Tuning a minibinder against Staphylococcus aureus dihydrofolate reductase

The starting design is a helical minibinder of 74 residues that rests against strands and neighbouring loops of dihydrofolate reductase from Staphylococcus aureus. All the structures and binding outcomes here are computed predictions, not laboratory measurements.

Target sequence: TLSILVAHDLQRVIGFENQLPWHLPNDLKHVKKLSTGHTLVMGRKTFESIGKPLPNRRNVVLTSDTSFNVEGVDVIHSIEDIYQLPGHVFIFGGQTLFEEMIDKVDDMYITVIEGKFRGDTFFPPYTFEDWEVASSVEGKLDEKNTIPHTFLHLIRKK

Starting binder: DEVEELFKDFEELQKNGGTAKDLIRLVRRWIKKMKNKKHKKALKEQLKRLEKEANDTDAAFLLFMIFLEKLRKQ

A model of the two together, with the target as the first chain:
């Protein structure tokens, strides 16, 4: 199974200056729950933004840099290599990788951040004409999670 | 069953290339005809959010899809 895993705001912002524009621990827990025991595939800039491989899952970085070698990280050099990865694979970003993969994935796990943030990187446009909402779960607000958010699972319509 | 009918109207609007402003008009019509008082109140609150997005059709449709999914579960 090949999935996208992303959080984006109302204008599909996913980042600003190589960081998330929001602080939302609930989304970090959501990412952990979905991807633990599975595989994340990300671009080099996304990996550098998180700084270290996420524990208890396979971390794969797609890069053309043949000298890239980080403990705990597997490296691939082409999009075609993604299809050879076993198990459940989550495309984790950034913008270029989402643009390349949105027409290829089976489904998308999207956290909609229900606000508008300044951003310089974006998730590609999509329409609910093409995607069925398999589930929609409202995120709970509290003192540490103050931004309205919804967890969507979208499956491609045939 | 008003919620399912609203869903169908939204889907037709989306299919026909409707804009955020078209969606706002649709919601205003439904506020007038909606019989369930709790759903009517929810629509009025949602209309305020949608009006802030009158020039951003993608945001308006995303917010309204999320709203409809919540309404369907109630």
């Amino acid at each position: 199974t090949l999935s996208i895993l992303v959080a984006h705001d109302l204008q599909r912002v996913i980042g600003f200056e190589n960081q998330l524009p929001w602080h939302l621990p609930n989304d970090l827990k959501h990412v952990k729950k979905l991807s633990t025991g599975h595989t994340l595939v990300m671009g080099r800039k996304t990996f550098e933004s998180i700084g270290k491989p996420l524990p208890n899952r396979r971390n794969v970085v797609l890069t053309s840099d043949t000298s890239f070698n980080v403990e705990g990280v597997d490296v691939i050099h082409s999009i075609e290599d993604i299809y050879q990865l076993p198990g459940h694979v989550f495309i984790f970003g950034g913008q270029t990788l989402f643009e390349e993969m949105i027409d290829k994935v089976d489904d998308m796990y999207i956290t909609v951040i229900e606000g508008k943030f300044r951003g310089d990187t974006f998730f590609p446009p999509y329409t609910f004409e093409d995607w069925e909402v398999a589930s929609s779960v409202e995120g709970k607000l509290d003192e540490k999670n103050t931004i309205p958010h919804t967890f969507l699972h979208l499956i491609r319509k045939k | 069953d008003e919620v399912e009918e609203l869903f169908k109207d939204f889907e037709e609007l989306q299919k026909n290339g409707g804009t955020a402003k078209d969606l706002i008009r649709l919601v205003r019509r439904w506020i007038k005809k909606m019989k369930n008082k709790k759903h009517k109140k929810a629509l009025k609150e949602q209309l305020k959010r949608l009006e802030k997005e009158a020039n951003d059709t993608d945001a308006a449709f995303l917010l309204f899809m999320i709203f409809l999914e919540k309404l369907r579960k109630q």

Helix 4 supplies most of the contact. Its L62, L63, M65 and I66 cover a largely hydrophobic patch formed by target L10, V112, F128, V133 and T150. Around the patch, binder R49, E53, D58 and K70 form salt bridges with target E114, K116, R12 and E138, respectively, while Q14 and K15 in helix 1 meet target E129. Each trial mutates the best design so far, called the reference, and is judged against it.

In trial 1, R49Y+L62T is expected to lower affinity for the target. R49 in helix 3 loses its salt bridge to target E114, and tyrosine finds no lasting partner. The smaller, more polar threonine at 62 still meets target L10 and V112 but no longer F128. The bridge from binder K70 to target E138 also goes. Either mutation could be responsible, and neither is kept.

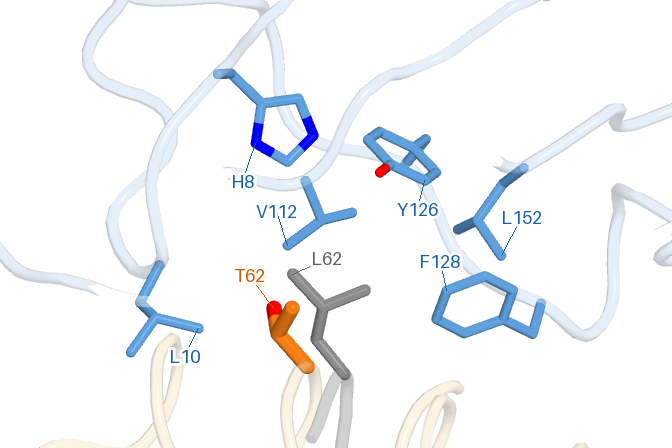
L62T near target L10, V112 and F128, with the old side chain in gray, the new one in orange and target residues in blue. These views use one predicted model apiece and draw its polar contacts as dashes; the description keeps to bonds found in a majority of the models.

When you put E11G into the binder in trial 2, predicted affinity holds at about the same level. E11 in helix 1 has no stable contact with the target, and glycine only grazes target E129, so there is probably little to lose. The reference is unchanged.

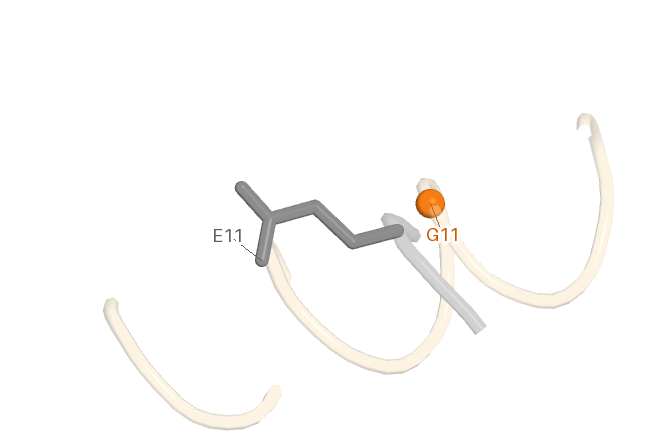
E11G, with no target residue close enough to be drawn.

In trial 3, predicted affinity after K15H+K73S stands slightly above that of the reference. K15 makes a backbone hydrogen bond with target E129, whereas histidine both hydrogen-bonds to that residue and rests against it. Binder Q14 also gains a hydrogen bond to target T127. Near the end of helix 4, serine gives up K73's hydrogen bond to the backbone of target S136. The gains in helix 1 may outweigh that loss, and both mutations enter the reference.

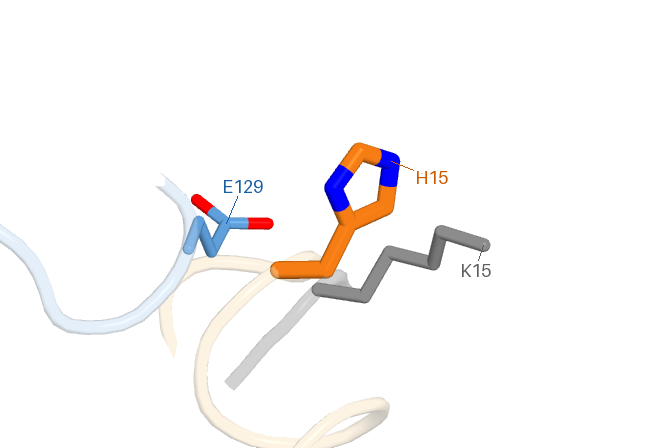
K15H beside target E129.

With E45K+E69Q in trial 4, the binder's computed affinity rises. Position 45 in helix 3 has no steady contact before or after, and glutamine at 69 lies against target V133 and S136 just as glutamate does. Binder Q14 loses its new hydrogen bond, so the contacts do not explain the gain. One possibility is that a more positive binder suits a site carrying target E114, E129 and E138. Both mutations are carried forward, their separate effects unknown.

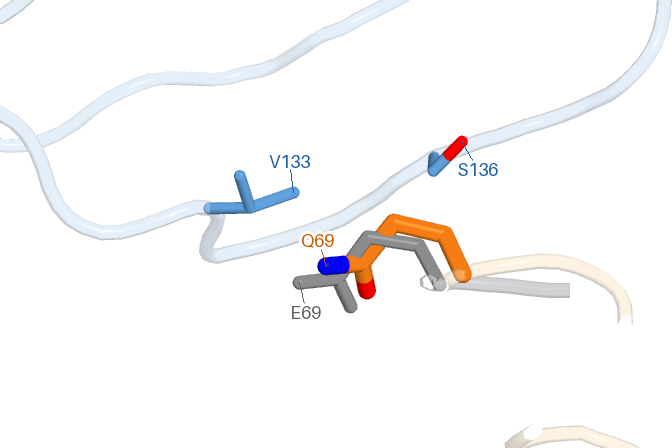
E69Q beside target V133 and S136.

If trial 5's H15I+K70Q were made, binding is predicted to be badly compromised. Isoleucine touches target E129 but cannot replace histidine's hydrogen bond, and binder Q14 loses contact with the same glutamate. Glutamine at 70 trades a salt bridge to target E138 for faint contact with E138 and T150. Losing polar partners at both acidic spots plausibly explains the large drop, though the blame cannot be divided. The pair is dropped.

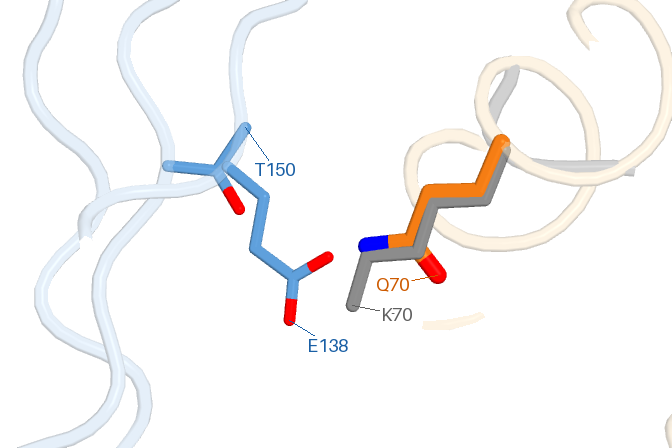
K70Q beside target E138 and T150.

Relative to the reference, Q14N in trial 6 makes the modelled interaction neither clearly stronger nor weaker. Glutamine leans on target E129, while the shorter asparagine only brushes T127 and E129, and binder M65 loses touch with target V133. Glutamine's contact seems to be worth little. The reference keeps Q14.

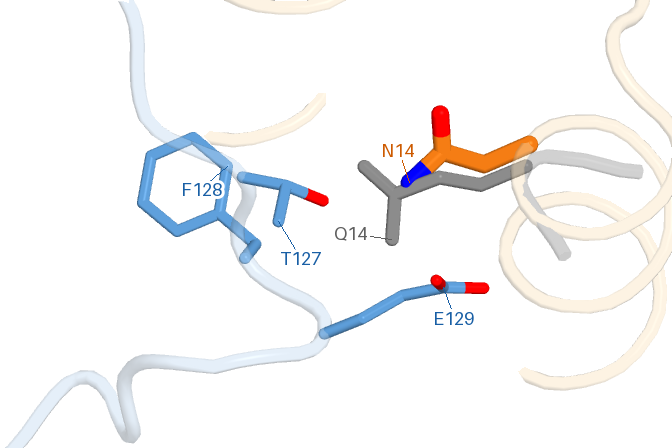
Q14N near target T127, F128 and E129.

In trial 7, D56Q+L63I is expected to leave affinity essentially intact. D56, in the loop before helix 4, has a hydrogen bond to target Q11 and a salt bridge to target K116, and glutamine hardly reaches either. Isoleucine at 63 retains leucine's contact with target L10, although binder L62 loses its own. The aspartate's bonds may be dispensable, unless something else compensates. Neither mutation is adopted.

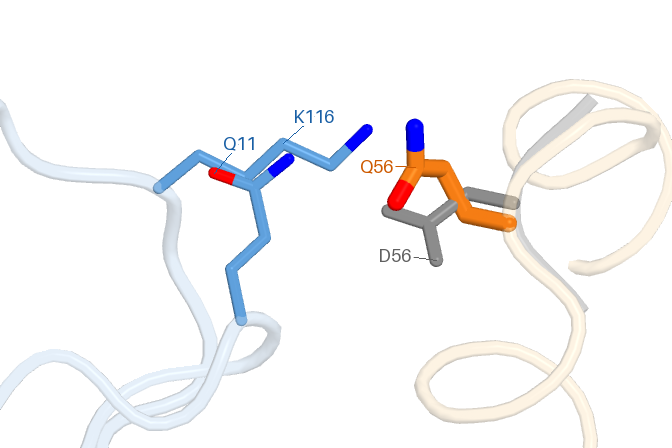
D56Q beside target Q11 and K116.

When you put D56T+Q69L into the binder in trial 8, predicted affinity falls. Threonine loses both of the aspartate's bonds and just skims target Q11. Target K116 picks up a hydrogen bond from binder N55 but loses its salt bridge to binder E53. Leucine at 69 keeps contact with target V133 and S136, while binder Q14 and M65 come away from target E129 and V133, respectively. The cost could lie in the broken charge pairs or in placing leucine beside a polar serine. The reference stays.

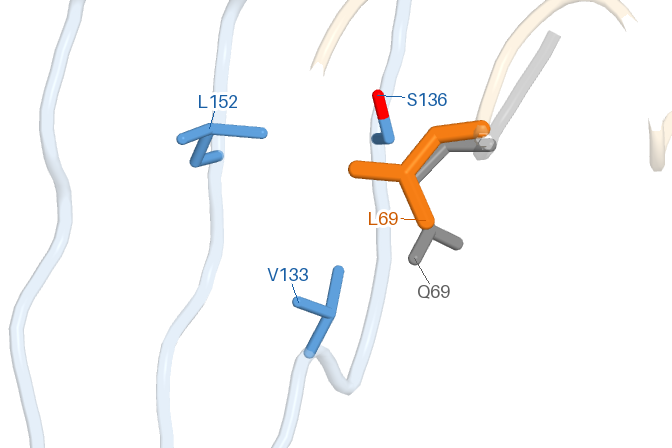
Q69L near target V133, S136 and L152.

In trial 9, computed affinity after L62M stands far below that of the reference. Methionine touches the same target residues as leucine: L10, V112 and F128. Elsewhere, binder Q14 and M65 lose target E129 and V133, and binder I66 gains target E114. These shifts hardly explain so large a fall, since similar losses are tolerated in trial 6. A reasonable inference is that branched leucine fits this spot in a way that longer, flexible methionine cannot. L62 is retained.

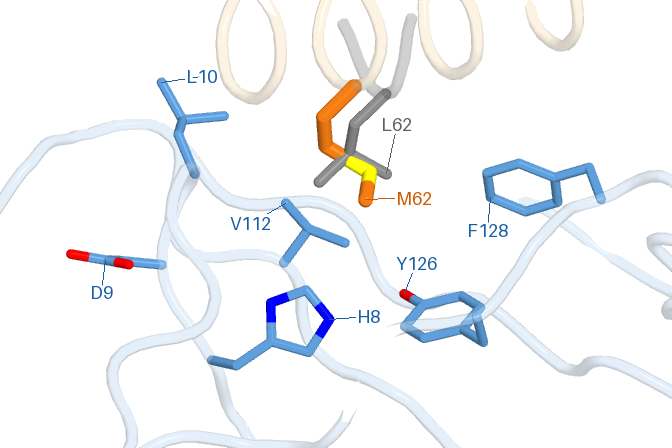
L62M among target H8, D9, L10, V112, Y126 and F128.

With H15K+L50I in trial 10, predicted affinity slips slightly. Restoring lysine swaps histidine's hydrogen bond to target E129 for the original backbone one, while position 50 in helix 3 has no lasting target contact either way. This agrees with trial 3 in suggesting a small preference for histidine, but neither trial isolates it. The pair is set aside.

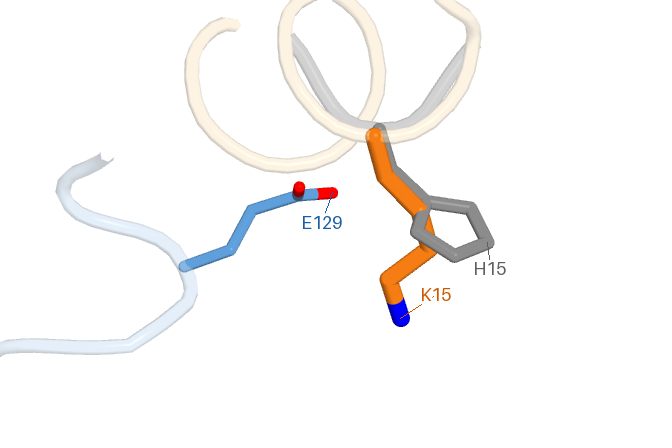
H15K beside target E129.

If L63I were made alone, as in trial 11, binding would be expected to stay much the same. Both isomers sit against target L10, and binder Q14 gains contact with target F128. Either branching pattern seems acceptable, which also makes it less likely that L63I hides a cost of D56Q in trial 7. The reference keeps leucine.

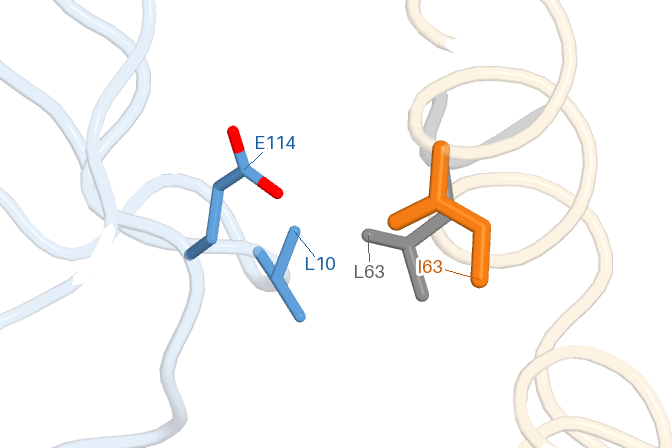
L63I near target L10 and E114.

Relative to the reference, Q14I in trial 12 makes the predicted interaction stronger. Glutamine's contact with target E129 gives way to light touches on T127, F128 and E129, which do not by themselves explain the gain. Isoleucine may suit the edge of the hydrophobic patch better than polar glutamine or asparagine does. Q14I joins the reference.

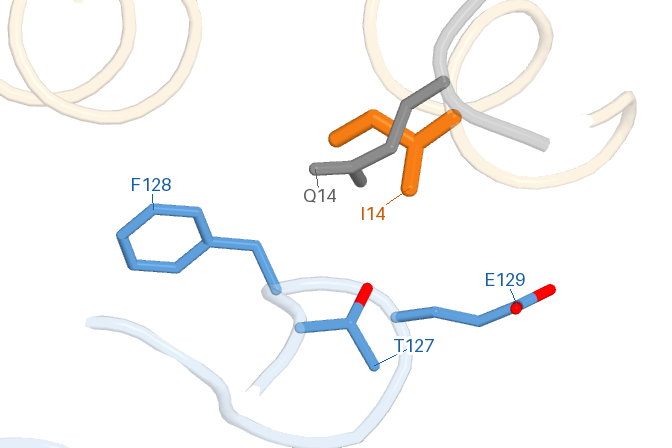
Q14I near target T127, F128 and E129.

In trial 13, D58E+I66L is expected to leave affinity about where it is. The longer glutamate preserves the salt bridge to target R12 and also lies along that side chain. Leucine at 66 keeps target V112 and T150 and reaches E114 and L152 as well. Charge and hydrophobic character are conserved, which may matter more than the added contact. Neither mutation is kept.

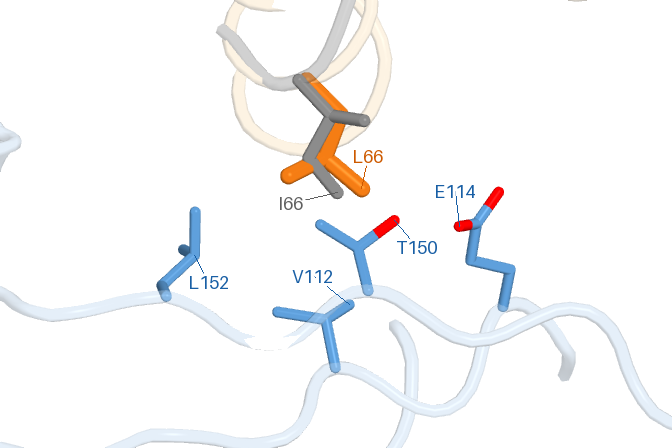
I66L among target V112, E114, T150 and L152.

When you put K70R into the binder in trial 14, modelled affinity holds roughly steady. Arginine maintains lysine's contact and salt bridge with target E138, adding a bridge to target E114 and a hydrogen bond to target T150. The extra bonds bring no clear benefit, perhaps because surface polar groups must shed water to form them. The reference keeps lysine.

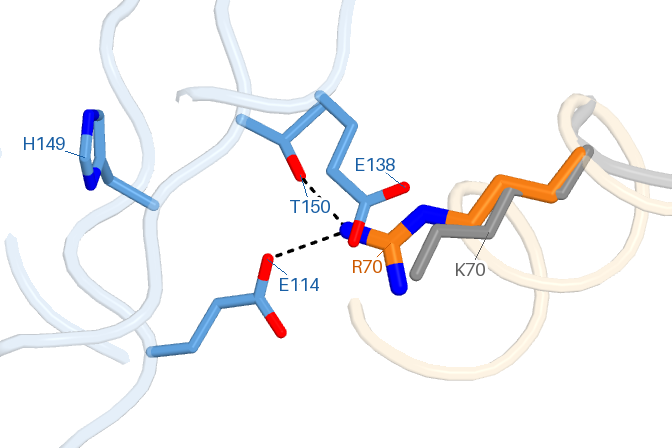
K70R near target E114, E138, H149 and T150.

The best design overall is the reference from trial 12, carrying Q14I+K15H+E45K+E69Q+K73S. It is predicted to bind far better than the starting design, and its interface is modelled with confidence.

Final binder: DEVEELFKDFEELIHNGGTAKDLIRLVRRWIKKMKNKKHKKALKKQLKRLEKEANDTDAAFLLFMIFLQKLRSQ

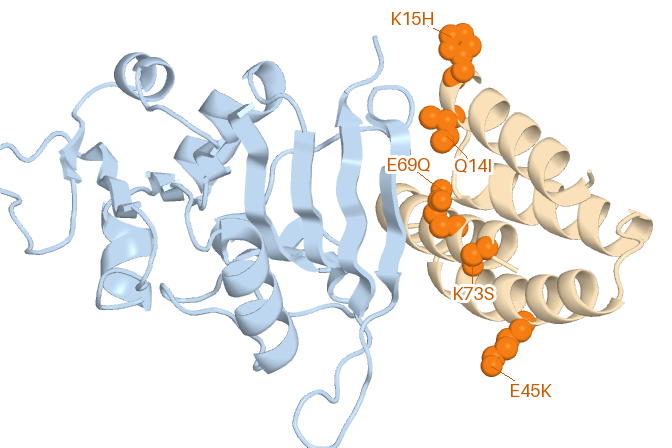
The whole final complex, with the target in pale blue, the binder in pale orange and side chains that differ from the start as orange spheres.

The predictions favor a binder that lays a hydrophobic helix face, here L62, L63, M65 and I66, across target L10, V112, F128 and V133. Position 62 looks especially demanding: methionine alone is very costly, and threonine appears in a losing pair, so leucine is the choice. Position 63 accepts leucine or isoleucine, and 66 appears to do the same.

Around that core, they favor lysine or arginine at 70 for target E138, an acidic residue at 58 for target R12, and a hydrogen-bonding residue at 15 for target E129, with histidine perhaps slightly ahead. Isoleucine is preferred at 14, and K45 with Q69 is favored as a pair. Binder R49 and E53 are worth keeping opposite target E114 and K116, since the designs that lose those bridges fare worse, while D56 and K73 look less essential. The changes to avoid are reshaping L62 and stripping polar partners from the target's glutamates, and extra contacts alone are no promise of better predicted binding.